User: The target is an acyl-CoA thioesterase from Paracoccaceae, possibly just one domain of it, and the binder is a 90-residue minibinder.

Target sequence: MTRKCRHGTKARKPPMTDSTRMELLRGVIHPWHHDHFGHMNVRHYAPFFDDACYHLWAALGIAYESMMAEHGVHCVTAQASTGFVKELVAGDLIVIDGAVTRVGGKSASFHLRMLHAETGALHATCDVVEVFFDPKTRKAAAMPDAVRAVLEARSITEDTP

Starting binder: GAPVYQTVHLDEDFNYAAEVFVRSDRPITLAEARAVSDRAVARIKKVFAENGPFESLADVERTLAPVVREISEADRGDGIYVDVSFSEVN

Predicted complex (target, then binder):
Amino acid sequence: MTRKCRHGTKARKPPMTDSTRMELLRGVIHPWHHDHFGHMNVRHYAPFFDDACYHLWAALGIAYESMMAEHGVHCVTAQASTGFVKELVAGDLIVIDGAVTRVGGKSASFHLRMLHAETGALHATCDVVEVFFDPKTRKAAAMPDAVRAVLEARSITEDTP
Amino acid sequence: GAPVYQTVHLDEDFNYAAEVFVRSDRPITLAEARAVSDRAVARIKKVFAENGPFESLADVERTLAPVVREISEADRGDGIYVDVSFSEVN
């Protein structure tokens, strides 16, 4: 839990450190991830980013089961936009990090980065919109206040690829 | 280039989704590709909302075919190709 610095202004661009992002998962690219051209098939990126979203909620201290049990809602991914920057091949080690970039009334947005674990090179990004959903009515629901508070406390203002 | 792949739910009941894939035969930035994808999604969502509700995936595909055609042709002269498909979530 990092408090906002009382010393600084709300400058548009912080130092080049990644201390405001959360490491979500690490993985390995395997031969079964390849397409017939010898590179990671685009279909296999989404599962990594999906898993990363579970880890993001956990890093915020919000268990999926607690959301259902305490508030009667769950999250669904309403939109995911994956950008492919640099190809991956079997043997590559990856790390995914992420940040909360927007907190709405019924939704939140995350920006996820898939990085080469050894070089730090950017390989892919995913912008995710998660919507709170009432399973009984099958409609979008208001974000619970406790969840909003956690998201707003961890939201960042700088948002770069 | 830097292709973009986007999935989006089209309705509040989460029955239908669109997949949008932006490709190019020339170098483009990720920001440019995302702008193309976002414009396509906005147009699809608008037509979907104006003509819904839908009873089947076939009805969605039929009704949105004209706007999908417009989307696929809009940037072809600039070497940018947009593929759109629809799916039924449940």
């Amino acid at each position: 839990m990092t408090r906002k610095c009382r010393h600084g202004t709300k400058a548009r661009k912080p130092p080049m450190t990644d201390s405001t992002r959360m490491e979500l998962l690490r993985g390995v690219i395997h031969p079964w991830h390849h397409d017939h051209f010898g590179h990671m098939n685009v279909r296999h990126y989404a599962p990594f980013f999906d898993d990363a979203c579970y880890h993001l909620w956990a890093a915020l201290g919000i268990a999926y089961e607690s959301m259902m049990a305490e508030h009667g809602v769950h999250c669904v991914t309403a939109q995911a936009s994956t950008g492919f920057v640099k190809e991956l091949v079997a043997g590559d080690l990856i790390v995914i990090d992420g940040a909360v970039t927007r907190v709405g009334g019924k939704s939140a947005s995350f920006h996820l980065r898939m990085l080469h674990a050894e070089t730090g090179a950017l390989h892919a990004t995913c912008d995710v919109v998660e919507v709170f959903f009432d399973p009984k009515t099958r409609k979008a629901a208001a974000m619970p206040d406790a969840v909003r508070a956690v998201l707003e406390a961890r939201s960042i203002t700088e948002d770069t690829p | 280039g830097a292709p973009v792949y986007q999935t989006v739910h089209l309705d509040e009941d989460f029955n239908y989704a669109a997949e949008v894939f932006v490709r190019s035969d020339r170098p483009i930035t990720l920001a440019e590709a995302r702008a193309v994808s976002d414009r396509a999604v906005a147009r699809i969502k608008k037509v979907f909302a104006e003509n819904g509700p839908f009873e089947s995936l076939a009805d969605v595909e039929r009704t949105l075919a004209p706007v999908v055609r417009e989307i696929s042709e809009a940037d072809r002269g600039d070497g940018i190709y947009v593929d759109v498909s629809f799916s039924e979530v449940n």

Where do they meet?

Reply: The binder's first strand pairs with the target strand running from V76 to F84. A binder loop reaches target V131 and K139, while its first helix meets target G83, T125 and D127. All structures and binding outcomes here are computed, not measured.

User: How does binding shift, if at all, with F14→V in the binder's loop?

Reply: It is predicted to shift sharply downward. F14 rests against target V76, A78 and V131, whereas valine reaches only V76. Binder R34 also loses its hydrogen bond to the backbone of target S81. This hydrophobic patch probably needs a larger side chain, and the starting design remains the running best.

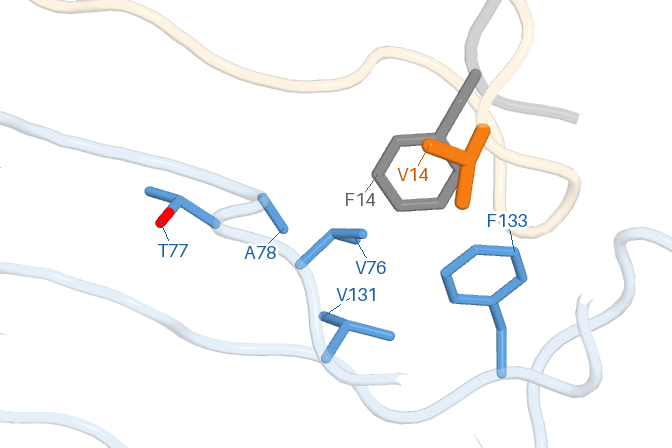
Binder F14→V near target V76, A78 and V131, with the old side chain gray, the new one orange and target residues blue. In every panel, a dashed line is a polar contact in that particular model; the text follows the consensus of the predictions, so the two can differ.

User: Is binding lost with Q6→H, in the first strand?

Reply: No, it's predicted to strengthen. Like glutamine, histidine hydrogen-bonds to target Q79 and touches Q79 and S81, while binder F14 loses contact with target A78. The contacts don't explain the gain, but this candidate becomes the running best.

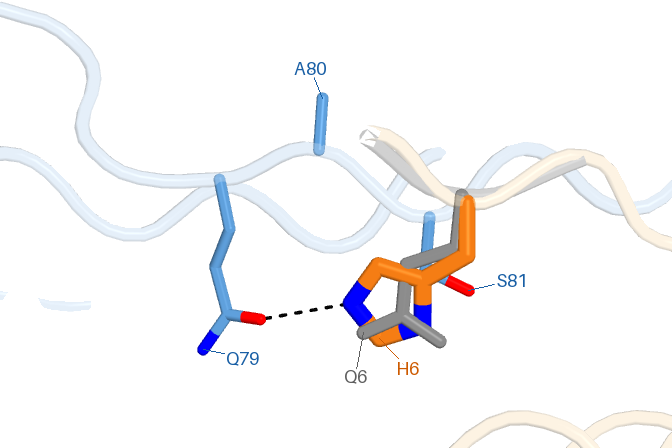
Binder Q6→H beside target Q79, A80 and S81.

User: Would L30→F, in the first helix, count as affinity-maturing?

Reply: No, predicted affinity erodes badly. L30 lies against target G83, but with phenylalanine the complex can't be modelled reliably, so the new contacts are unknown. The ring may be too bulky so near the target's backbone. The change is dropped.

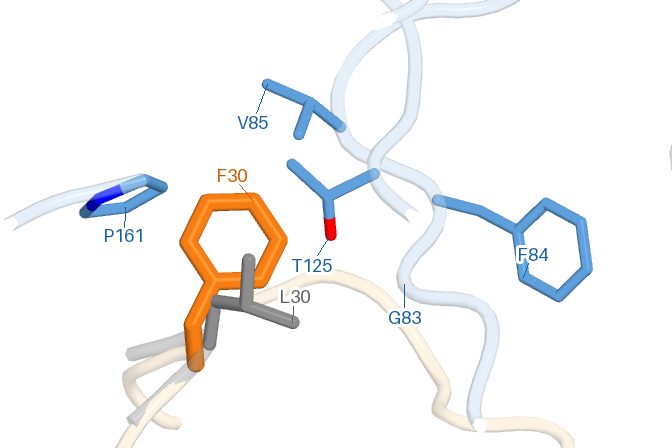
Binder L30→F near target G83, V85 and P161.

User: Will the target be bound less tightly after R34→E, in that same helix?

Reply: Yes, far less tightly in the prediction. R34 forms a salt bridge with target D127 and hydrogen-bonds to S81 and T125. Glutamate loses these and puts a negative charge beside D127, which likely repels it. Although binder F14 regains target A78, R34 stays.

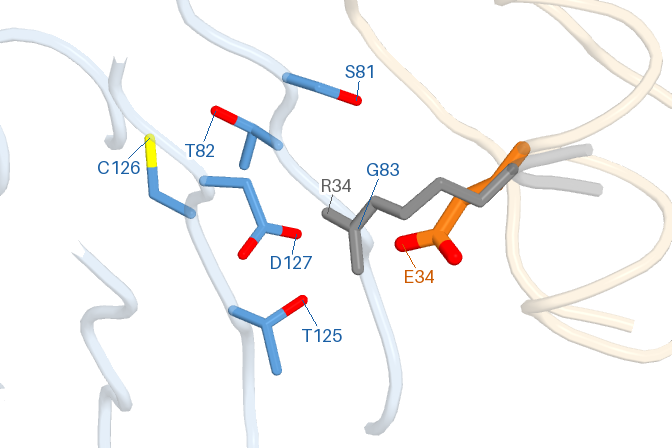
Binder R34→E near target S81, T125 and D127.

User: And R34→Q: good idea or bad idea for binding?

Reply: Bad idea; predicted binding drops, though less steeply. Glutamine hydrogen-bonds to target D127 but lacks the salt bridge and the bonds to S81 and T125. That suggests avoiding repulsion isn't enough, and arginine's charge and reach both help. The running best is unchanged.

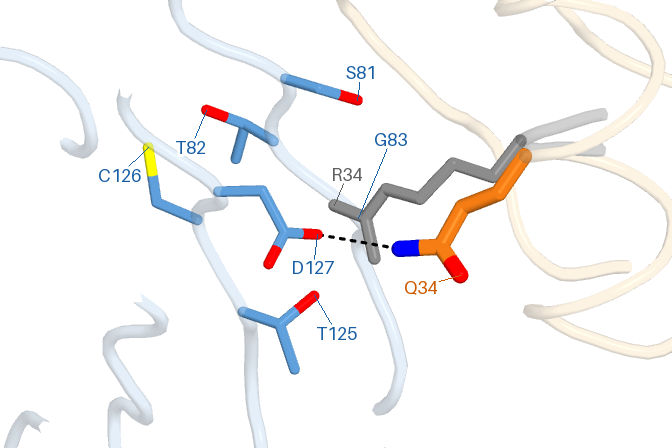
Binder R34→Q near target S81, T125 and D127.

User: How does binding shift with P3→L, early in the first strand?

Reply: It shifts upward in the model. Leucine keeps the backbone hydrogen bond with target F84 but loses proline's packing there, and binder H6 no longer nestles against target Q79. Those losses don't account for a gain; perhaps leucine simply suits a strand better. L3 joins H6 in the running best.

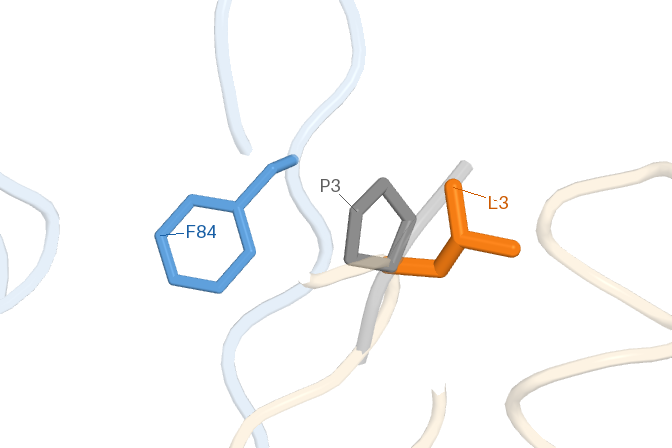
Binder P3→L beside target F84.

User: Is binding lost with V8→R, further along that strand?

Reply: No, a large gain is predicted. V8 leans on target Q79, whereas R8 pairs its backbone with A80, and the binder settles into a new position. Binder V4 takes over from L3 in pairing with target F84, and L3 now touches target V42 and F84. Binder Y5 loses its backbone bond to T82 and its contact with F84. The benefit probably comes from this shift in strand register, which is carried forward with R8.

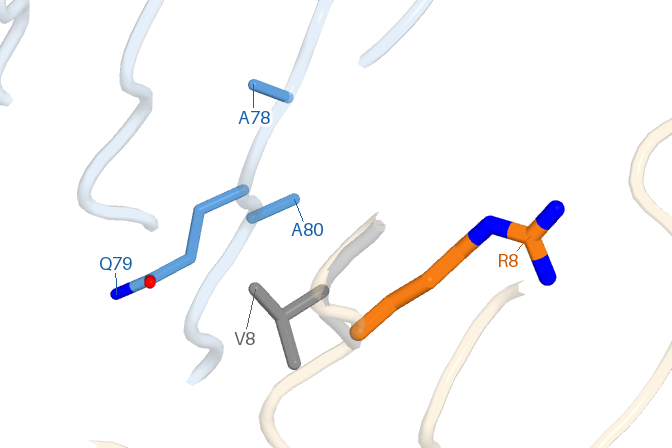
Binder V8→R near target A78, Q79 and A80.

User: Would Y5→K, in the same strand, mature affinity?

Reply: No, predicted affinity stays about flat. Y5 now lies across target S81, T82 and G83. Lysine touches only S81 but hydrogen-bonds to it, while binder N15 loses its bond to target R138. Gains and losses may balance, and Y5 stays.

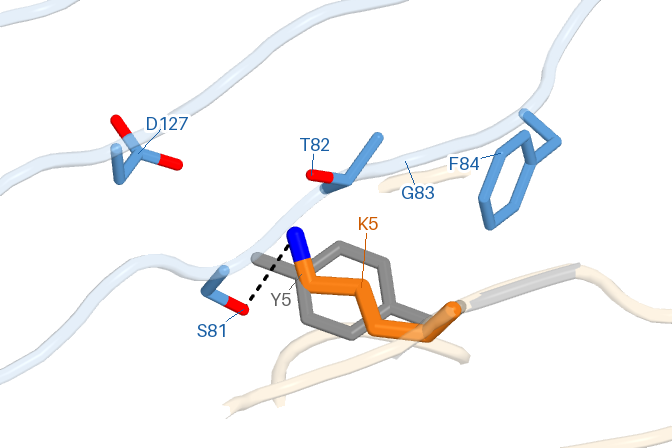
Binder Y5→K near target S81, T82 and G83.

User: Will the target be held less tightly after L10→S, also in that strand?

Reply: No, about equally tightly by prediction. Both residues touch target A78 and pair with its backbone, and binder F14 gains contact with A78. Leucine's bulk seems dispensable, but the running best stands.

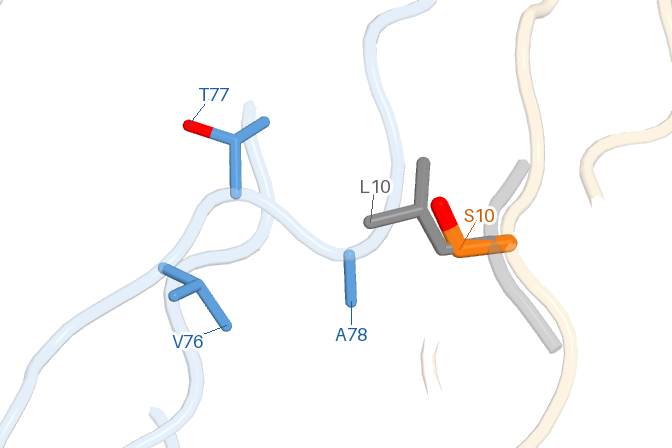
Binder L10→S near target V76, T77 and A78.

User: D13→Q, in the loop: good or bad for binding?

Reply: Neither, really. Predicted binding holds steady. The salt bridge to target K139 disappears, while the backbone hydrogen bond to R138 survives. The charge pair apparently adds little. D13 is kept.

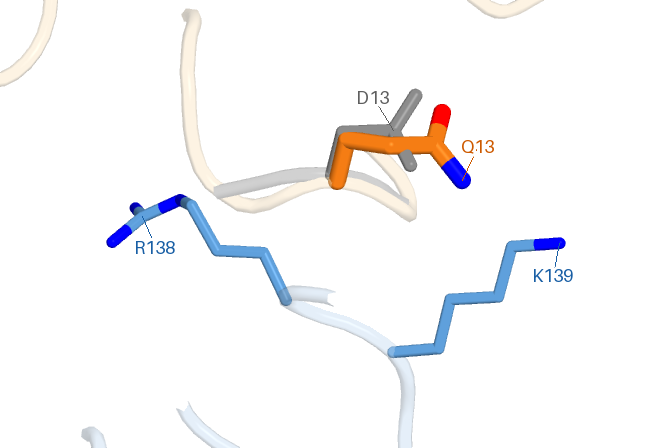
Binder D13→Q beside target R138 and K139.

User: How does binding shift with L30→V, back in the helix?

Reply: It hardly shifts in the model. In the running best, L30 touches target G83, V85 and P161; valine keeps G83 and V85. This spot seems to tolerate a smaller aliphatic side chain better than an aromatic ring. L30 remains.

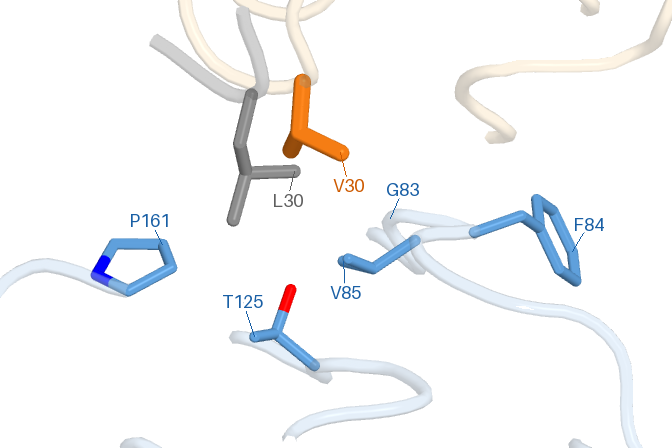
Binder L30→V near target G83, V85 and P161.

User: Is binding lost with R8→S, in the strand?

Reply: No, it's predicted to be roughly preserved. Serine makes the same backbone pairing with target A80. The earlier gain therefore probably owes more to replacing valine and shifting the register than to arginine's charge. R8 stays.

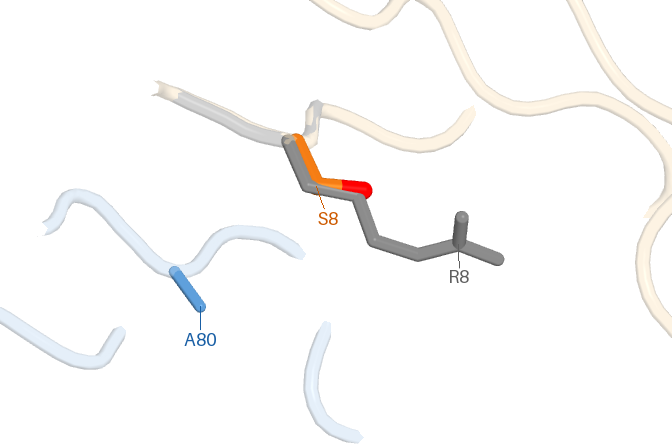
Binder R8→S beside target A80.

User: Would H6→R, in that strand, be affinity-maturing?

Reply: No, computed affinity stays about level. In the shifted register, H6 pairs with the backbone of target T82 and rests against F84. Arginine does both, plausibly using its long hydrocarbon stem for the contact. Binder D13 loses its backbone bond to target R138. The change isn't adopted.

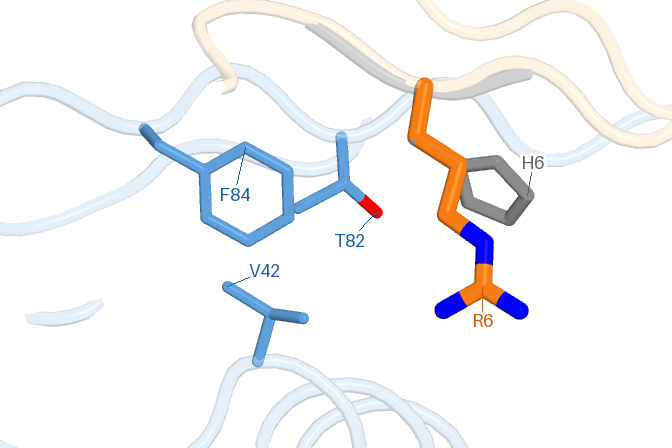
Binder H6→R near target V42, T82 and F84.

User: Will the target be bound less tightly after N15→R, in the loop?

Reply: No, the predicted grip is much the same. A hydrogen bond to target R138 gives way to neighboring positive charges. The contacts don't explain why that is tolerated, though flexible side chains may adjust. N15 is retained.

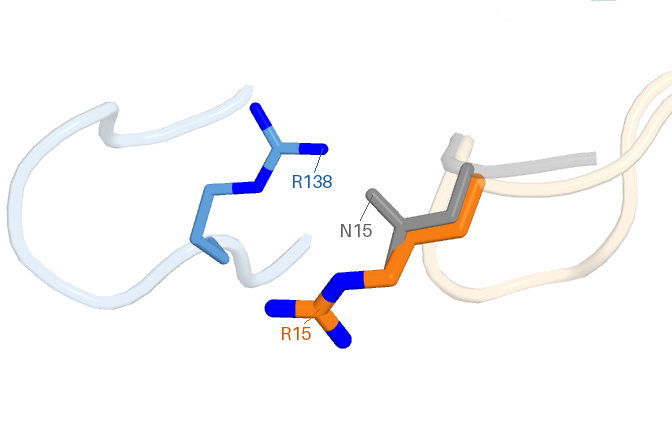
Binder N15→R beside target R138.

User: H6→F, in the strand: good idea or bad?

Reply: Neither; binding is expected to hold steady. Phenylalanine preserves the backbone pairing with target T82 and the contact with F84, so a more hydrophobic ring seems to add nothing. H6 stays.

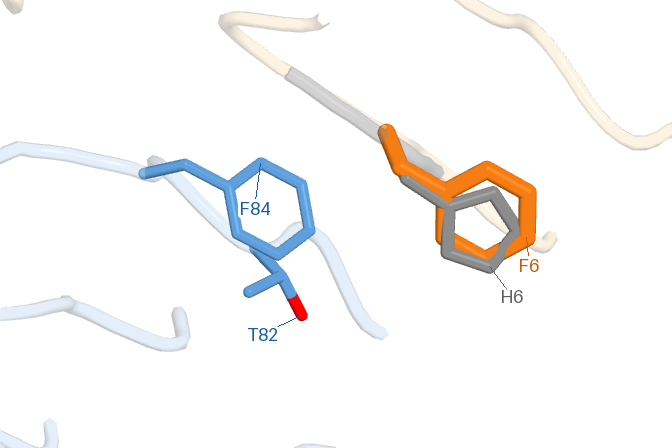
Binder H6→F beside target T82 and F84.

User: Which design comes out best overall?

Reply: The one combining P3→L, Q6→H and V8→R. It is predicted to bind far better than the start, with a confidently modelled interface.

Final binder: GALVYHTRHLDEDFNYAAEVFVRSDRPITLAEARAVSDRAVARIKKVFAENGPFESLADVERTLAPVVREISEADRGDGIYVDVSFSEVN

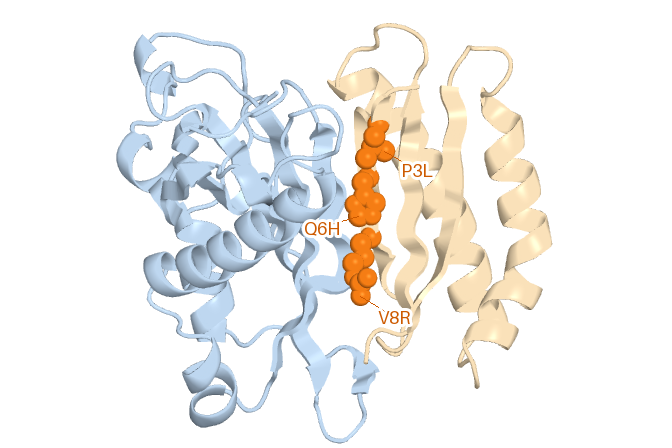
The whole final complex, with the target pale blue, the binder pale orange and side chains that differ from the start as orange spheres.

User: What does this target want from a binder?

Reply: The predictions favor a strand whose positions 4, 6, 8 and 10 pair with the backbones of target F84, T82, A80 and A78. In that register, side chains are fairly forgiving: tyrosine or lysine at binder position 5, histidine, arginine or phenylalanine at 6, arginine or serine at 8, and leucine or serine at 10. Leucine is favored over proline at 3. The polar side-chain contacts of binder D13 and N15 appear individually optional.

Other binder positions look more demanding, though their harmful changes all precede the register shift. The predictions favor a large hydrophobic residue at 14 against target V76 and V131, a modest aliphatic one at 30 against G83, and arginine at 34 facing D127. They argue against valine at 8 or 14, a bulky ring at 30, and a neutral or, especially, acidic residue at 34.